Nanobody against holo-[acyl-carrier-protein] synthase

The starting design is a nanobody that sits across the strands of holo-[acyl-carrier-protein] synthase from unclassified Enterobacteriaceae. All structures and outcomes here are computed, and none has been tested by experiment.

Target sequence: MKIIGIGIDIVEIKRIKKIFYKFKNRFAHKILSINEWNYYIKNNNKHNIYYLAKRFAIKESAVKALHTGFTNGIFFNQFELYSNKNGKPKLKFFNQALNIVNKMQYKNIHISLSDEKKYVCAIVIIEG

Starting nanobody: EVQLQASGGGLVQAGGSLRLSCAASGRTSSIKLMAWFRQAPGKEREFVTAITWIGGVTSYTDSVKGRFTISRDNAKNTVYLEMNSLKPEDTAVYYCATATHASVYPIGSGGRRLYWGQGTQVTVSS

Predicted structure:
Amino acid sequence: MKIIGIGIDIVEIKRIKKIFYKFKNRFAHKILSINEWNYYIKNNNKHNIYYLAKRFAIKESAVKALHTGFTNGIFFNQFELYSNKNGKPKLKFFNQALNIVNKMQYKNIHISLSDEKKYVCAIVIIEG
Amino acid sequence: EVQLQASGGGLVQAGGSLRLSCAASGRTSSIKLMAWFRQAPGKEREFVTAITWIGGVTSYTDSVKGRFTISRDNAKNTVYLEMNSLKPEDTAVYYCATATHASVYPIGSGGRRLYWGQGTQVTVSS
Repeated sequence: MKIIGIGIDIVEIKRIKKIFYKFKNRFAHKILSINEWNYYIKNNNKHNIYYLAKRFAIKESAVKALHTGFTNGIFFNQFELYSNKNGKPKLKFFNQALNIVNKMQYKNIHISLSDEKKYVCAIVIIEG
Repeated sequence: EVQLQASGGGLVQAGGSLRLSCAASGRTSSIKLMAWFRQAPGKEREFVTAITWIGGVTSYTDSVKGRFTISRDNAKNTVYLEMNSLKPEDTAVYYCATATHASVYPIGSGGRRLYWGQGTQVTVSS
């Protein structure tokens, strides 16, 4: 079992807040998948910044683990953070991100994230 | 640049416990993540668990969840692996590794790969 890639990201909540104040829902629409957007719109509450920060951090970590960054037709909205039936966080991929991931022929993707008052920390590990 | 010393392996009966340690020295200020991997006889090296240096975010392979716990002591530049309810299939050489960059490749330039320590043998008898 080989490690194909590891991505780590640490995101300052204050940075996400500043971007959100400047671009509001345009920022959210850019980084969220369709399903994440539908949830975001339905649940318009004061914790939207943490929701966005988590998705920003995990998607940054994902493209680092893929060795691509957000290049060559890969965008934030092609990744989706969801929970499976057991409440375990998972990533889903769409479009070009899905094409890249399928070409890797990975066996497992491990993800984890935590948030604090000031920061979100995320990790993505791709096994092949 | 970063050097890792793993210890705490040994022989234990099934159902038993062991605690592994991995101490880092050298340029430890650059550490972003510490991880444990293992290699069973005749198998490829596999991921076991990792912890981020800041935030303490952990990740575990499914086969060890609920039985293994990774923790860190940043002041001592050391990570620990508490292994409980050990099974014969946990028998392997356990390696610690560190990442000093936010994006790490398994093969690549020296600045973007994992740094590996020497392994410590864990043997679980039935």

Numbering runs sequentially along each chain, with no antibody scheme. The binder's CDR3 pairs backbone to backbone with target Ile6 and Ile8 and reaches the helix residue Lys64. CDR2 covers target Ile10, Ser112 to Ser114, Cys121 and Ile123, while the framework meets the target's N-terminus. Each design is made from the incumbent, the best so far, and compared with it.

The first design has serine in place of Thr58 in CDR2 and valine in place of Pro106 in CDR3. Thr58 hydrogen-bonds through its backbone to target Ser112, and Pro106 rests on target Ile4. In this variant, the binder's predicted hold on the target is stronger, and it becomes the incumbent. The pose shifts, Ser58 keeps the bond, and Val106 packs against target Ile3 and pairs with the backbone of Ile4. Valine has the amide hydrogen that proline lacks, which may extend the strand pairing, though neither mutation is tested alone.

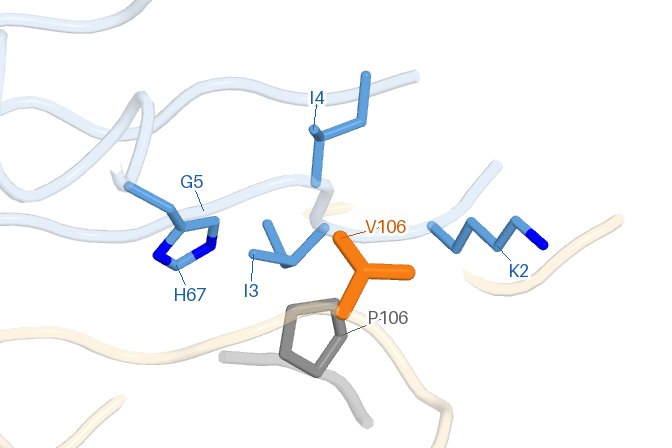
Valine (orange) in place of Pro106 (gray), with target residues in blue, including Ile3, Ile4 and His67. Dashes in these pictures mark polar contacts in a single prediction; the text counts only contacts that most of the models share.

Next comes phenylalanine in place of Ser59, a CDR2 residue that only grazes target His110, Ile111, Ser112 and Ile123. What this does to predicted binding is strengthen it, and the mutation is kept. Phe59 lies against target Met1, His110 and Ile125, and binder Phe47 gains a backbone bond to Met1. The ring probably covers a largely nonpolar patch that serine leaves open.

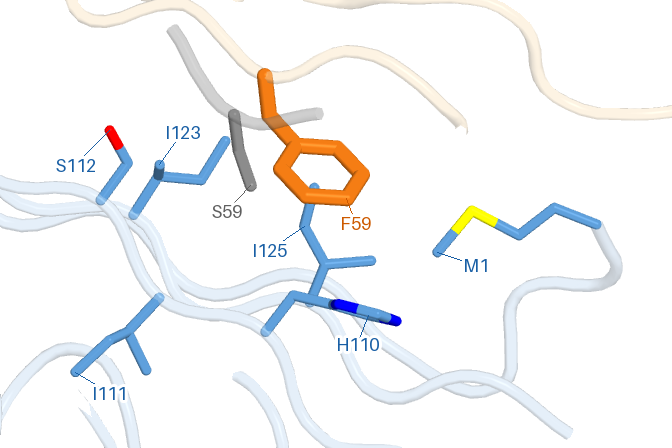
Phenylalanine in place of Ser59, with target Met1, His110 and Ile125.

Another design puts leucine in place of Gly55 in CDR2 and aspartate in place of Ser103 in CDR3. Gly55 brushes target Ser114, Glu116, Tyr119 and Cys121, while Ser103 hydrogen-bonds to target His67 and the backbone of Lys64. Once both are in the sequence, affinity is expected to be far lower, and the incumbent stays. No reliable pose emerges. Crowding at 55 or disrupted hydrogen bonding at 103 could be responsible.

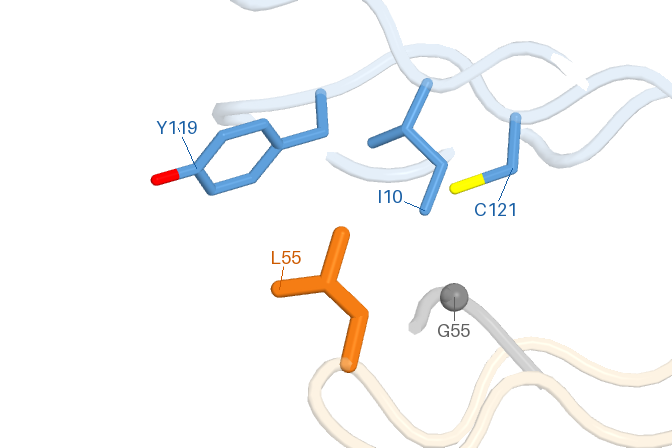
Leucine in place of Gly55, with target Ile10, Tyr119 and Cys121.

The binder is then altered by aspartate in place of Gly55 alone, at the same lightly touching spot. Its modelled grip is thereby greatly loosened, and the mutation is dropped. Again the binder finds no convincing placement. The loop may need glycine's small size or backbone freedom, and a negative charge near target Glu116 could add to the cost.

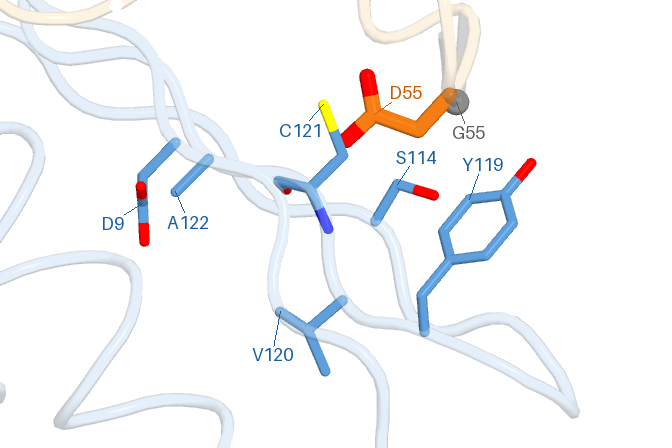
Aspartate in place of Gly55, overlaid on the incumbent's pose, with target Ser114, Tyr119 and Cys121.

Proline in place of Leu33 is paired with aspartate in place of Ser103. Leu33, in CDR1, packs against target Ile6 and Ile8, and Ser103 bonds to target Lys64 and His67. The predicted annotation for the pair is strongly affinity-reducing, so neither is kept. There is no dependable pose to inspect. Proline may distort the binder's backbone, and aspartate cannot donate a hydrogen bond as the serine hydroxyl does.

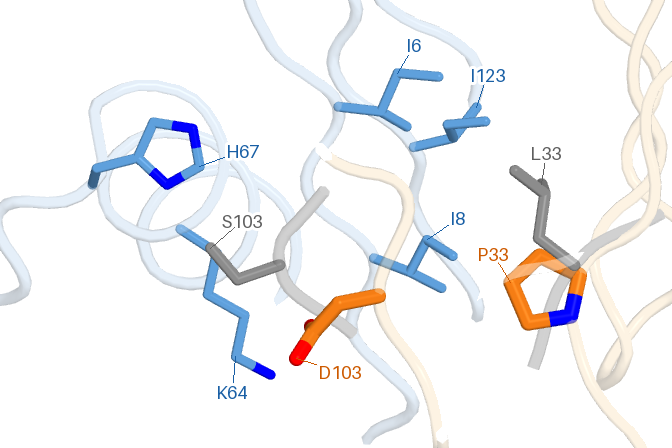
Proline in place of Leu33 and aspartate in place of Ser103, overlaid on the incumbent's pose, with target Ile6, Ile8, Lys64 and His67.

The next design carries valine in place of Thr52 and tryptophan in place of Ser103. Thr52, in CDR2, touches target Ile8, Cys121 and Ile123, and Ser103 makes its bonds to Lys64 and His67. In this variant, the computed hold is much weaker, and the incumbent stands. Val52 keeps the threonine's contacts and adds target Ile10. Trp103 leans on Lys64 and His67 without hydrogen-bonding, and binder Ala102 loses its packing on Ile8. Bulk at 103 may displace CDR3, although the valine could share the blame.

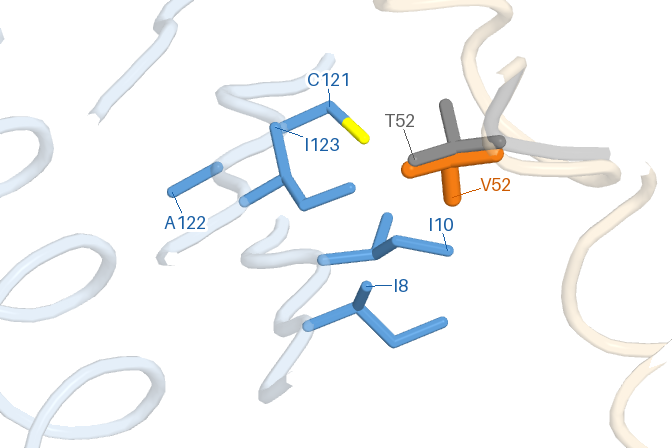
Valine in place of Thr52, with target Ile8, Ile10, Cys121 and Ile123.

Arginine in place of Ser58, whose backbone bonds to target Ser112, comes with histidine in place of Ser103, the partner of target Lys64 and His67. What the pair does to predicted binding is weaken it, and both are discarded. Arg58 keeps the backbone bond, but His103 merely packs against Lys64, and binder Thr52 and Ala102 lose their packing on Ile8. This again suggests, without proving it, that 103 suits a small hydrogen-bond donor.

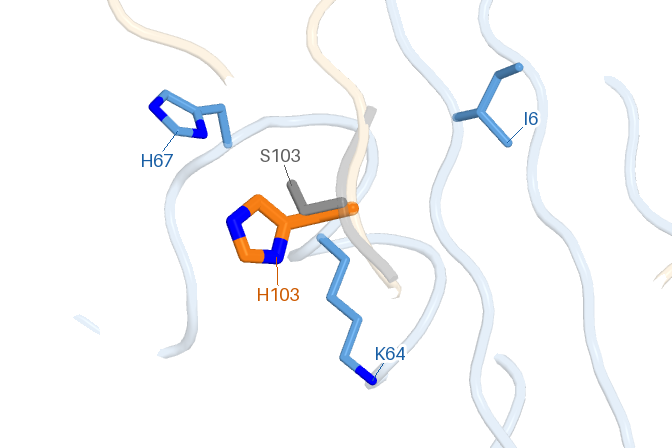
Histidine in place of Ser103, with target Ile6, Lys64 and His67.

Asparagine in place of Gly55 is tried with arginine in place of Ile107. Gly55 skims target Cys121 and its neighbors, and Ile107, in CDR3, scarcely reaches target Ile3. With these in the sequence, expected affinity is far lower, and the incumbent remains. Asn55 packs against Cys121, Arg107 only grazes target Ile4 and Met104, and binder Thr52 comes away from Ile8 and Ile123. A side chain at 55 may push CDR2 out of position, though the arginine's share is unknown.

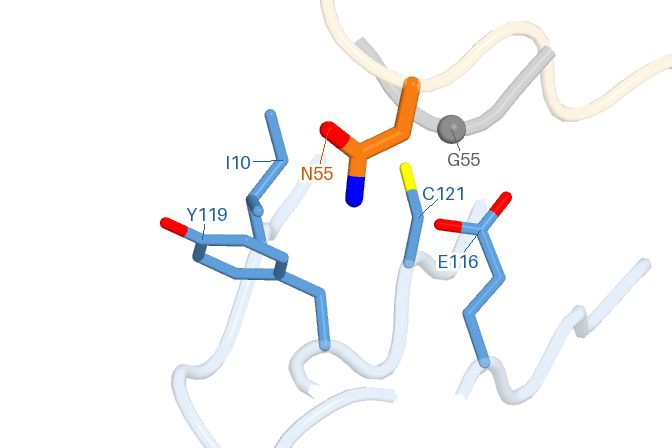
Asparagine in place of Gly55, with target Ile10, Glu116, Tyr119 and Cys121.

The binder is next altered by alanine in place of Val57, a CDR2 residue lying across target Ser112, Leu113, Ser114 and Cys121. Its predicted grip is thereby loosened, so valine stays. Ala57 reaches only Cys121, and binder Thr52 loses Ile123. A methyl group seems too small to cover this part of the sheet.

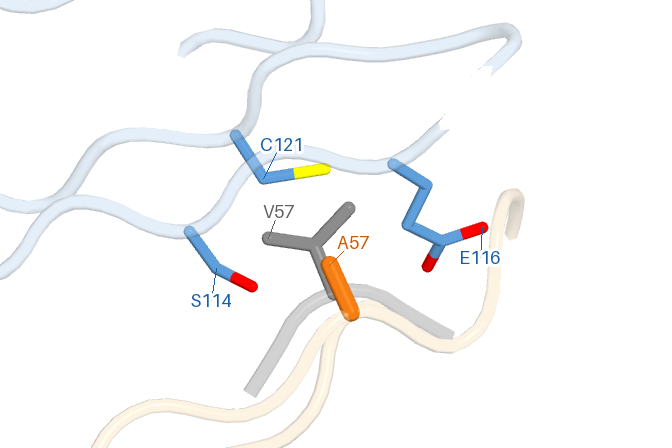
Alanine in place of Val57, the old binder overlaid on the new pose, with target Ser114, Glu116 and Cys121.

Tyrosine in place of Lys32 accompanies tryptophan in place of Phe59. Lys32, in CDR1, has only a glancing contact with target Ile8, while Phe59 covers target Met1, His110 and Ile125. The computed annotation is strongly affinity-reducing, and the incumbent is retained. The complex has no trustworthy pose. Tryptophan may overfill the patch, but the tyrosine cannot be ruled out.

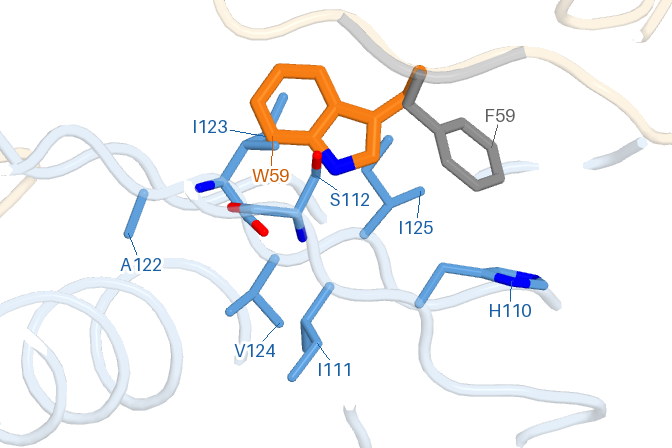
Tryptophan in place of Phe59, overlaid on the incumbent's pose, with target His110, Ile123 and Ile125.

Then comes lysine in place of Tyr105, a CDR3 residue resting on target His67. In this variant, the modelled hold is stronger, making it the incumbent. Lys105 still packs against His67 and adds a hydrogen bond from its backbone, while binder Ile107 gains target Lys2. No salt bridge appears, so the benefit may come from a flexible side chain letting the loop settle.

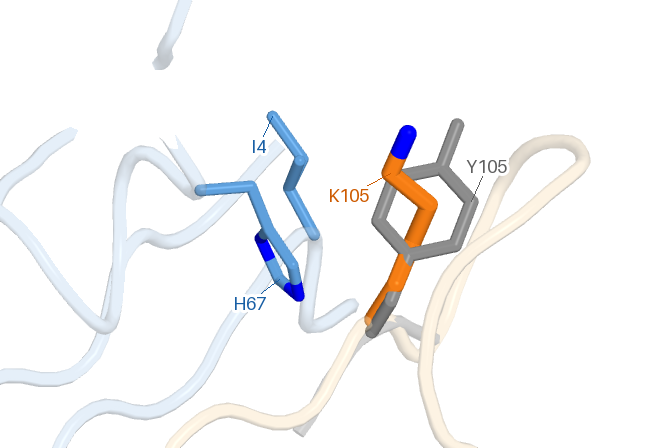
Lysine in place of Tyr105, with target Ile4 and His67.

Serine in place of Phe59 is combined with glycine in place of Ile107. Phe59 covers target Met1, His110 and Ile125, and Ile107 now lies along target Lys2, Ile3 and Ile4, pairing with the Ile4 backbone. What this does to predicted binding is weaken it greatly, and neither is kept. Ser59 hardly meets the target, Gly107 has no stable contact, and binder Glu46 and Phe47 lose their bonds to Met1. Losing the ring plausibly undoes the earlier gain at 59.

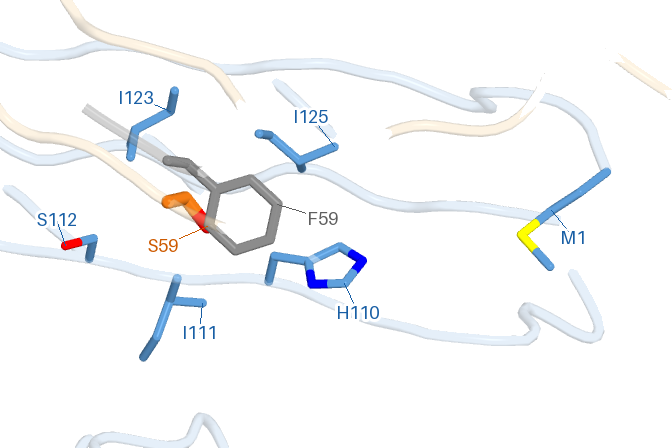
Serine in place of Phe59, with target Met1, His110 and Ile125.

Glycine in place of Ile107 returns, now with aspartate in place of Gly108. Ile107 runs along target Lys2 to Ile4, and Gly108 has no lasting contact. Once these are in the sequence, predicted affinity is higher, and this design becomes the incumbent. Neither new residue touches the target steadily. Binder Val104 gains packing on Ile6 and Val106 trades Ile6 for Ile4, while Lys105 loses its bond to His67. The contacts do not clearly explain the gain, but the result points to Ser59 as the likelier problem in the preceding design.

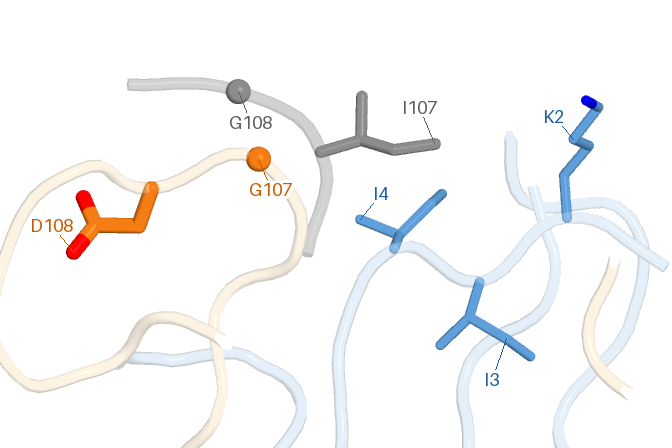
Glycine in place of Ile107 and aspartate in place of Gly108, with target Lys2, Ile3 and Ile4.

The binder is altered by phenylalanine in place of Leu33, which packs against target Ile6 and Ile8. Its computed grip is thereby loosened, and leucine stays. Phe33 touches only Ile6, and binder Ala102 loses its packing on Ile8, although Lys32 gains some. Leucine's shape probably fits these isoleucines better than a rigid ring does.

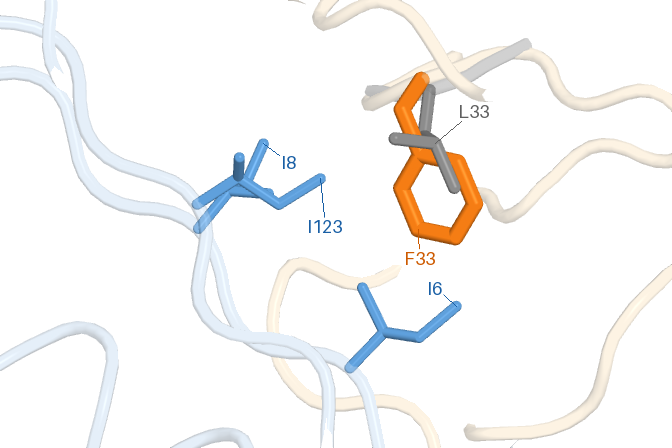
Phenylalanine in place of Leu33, with target Ile6, Ile8 and Ile123.

Serine in place of Thr52 comes with leucine in place of Phe59. Thr52 touches target Ile8, Cys121 and Ile123, and Phe59 covers target Met1, His110 and Ile125. The predicted annotation is affinity-reducing, and the incumbent holds. Ser52 retains only Ile123. Leu59 packs against His110, Ile111, Ile123 and Ile125 but misses Met1, as do the former bonds from binder Glu46 and Phe47. Either smaller side chain could account for the loss.

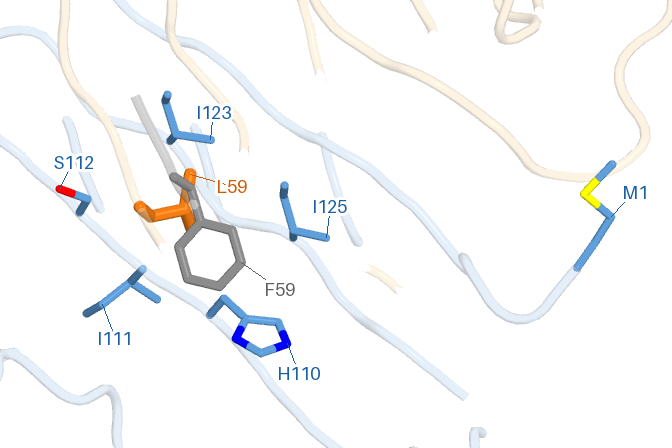
Leucine in place of Phe59, with target Met1, His110, Ile111, Ile123 and Ile125.

The best design overall carries Ser58, Phe59, Lys105, Val106, Gly107 and Asp108. It is predicted to bind far better than the starting design, with a confidently modelled interface.

Final sequence: EVQLQASGGGLVQAGGSLRLSCAASGRTSSIKLMAWFRQAPGKEREFVTAITWIGGVSFYTDSVKGRFTISRDNAKNTVYLEMNSLKPEDTAVYYCATATHASVKVGDSGGRRLYWGQGTQVTVSS

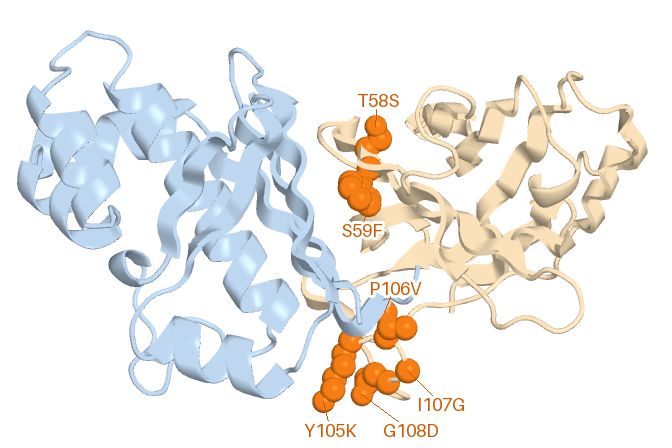
The final complex, with the target pale blue, the binder pale orange and the side chains that differ from the start as orange spheres.

The predictions favor a binder whose CDR3 pairs with the target's first strand, with Ala102, Val104 and Val106 bonding to the backbones of target Ile8, Ile6 and Ile4. They favor a small hydroxyl at binder 103 beside target Lys64, and lysine over tyrosine at 105 beside His67. Across the sheet they favor closely fitted packing from binder Leu33, Thr52 and Val57, and phenylalanine at 59 over target Met1, His110 and Ile125, with framework Glu46 and Phe47 bonded to Met1. They disfavor aspartate at 55, alanine at 57 and phenylalanine at 33. Other side chains at 55, replacements for Thr52 or Ser103, and departures from Phe59 also look best avoided, though that evidence comes from paired mutations.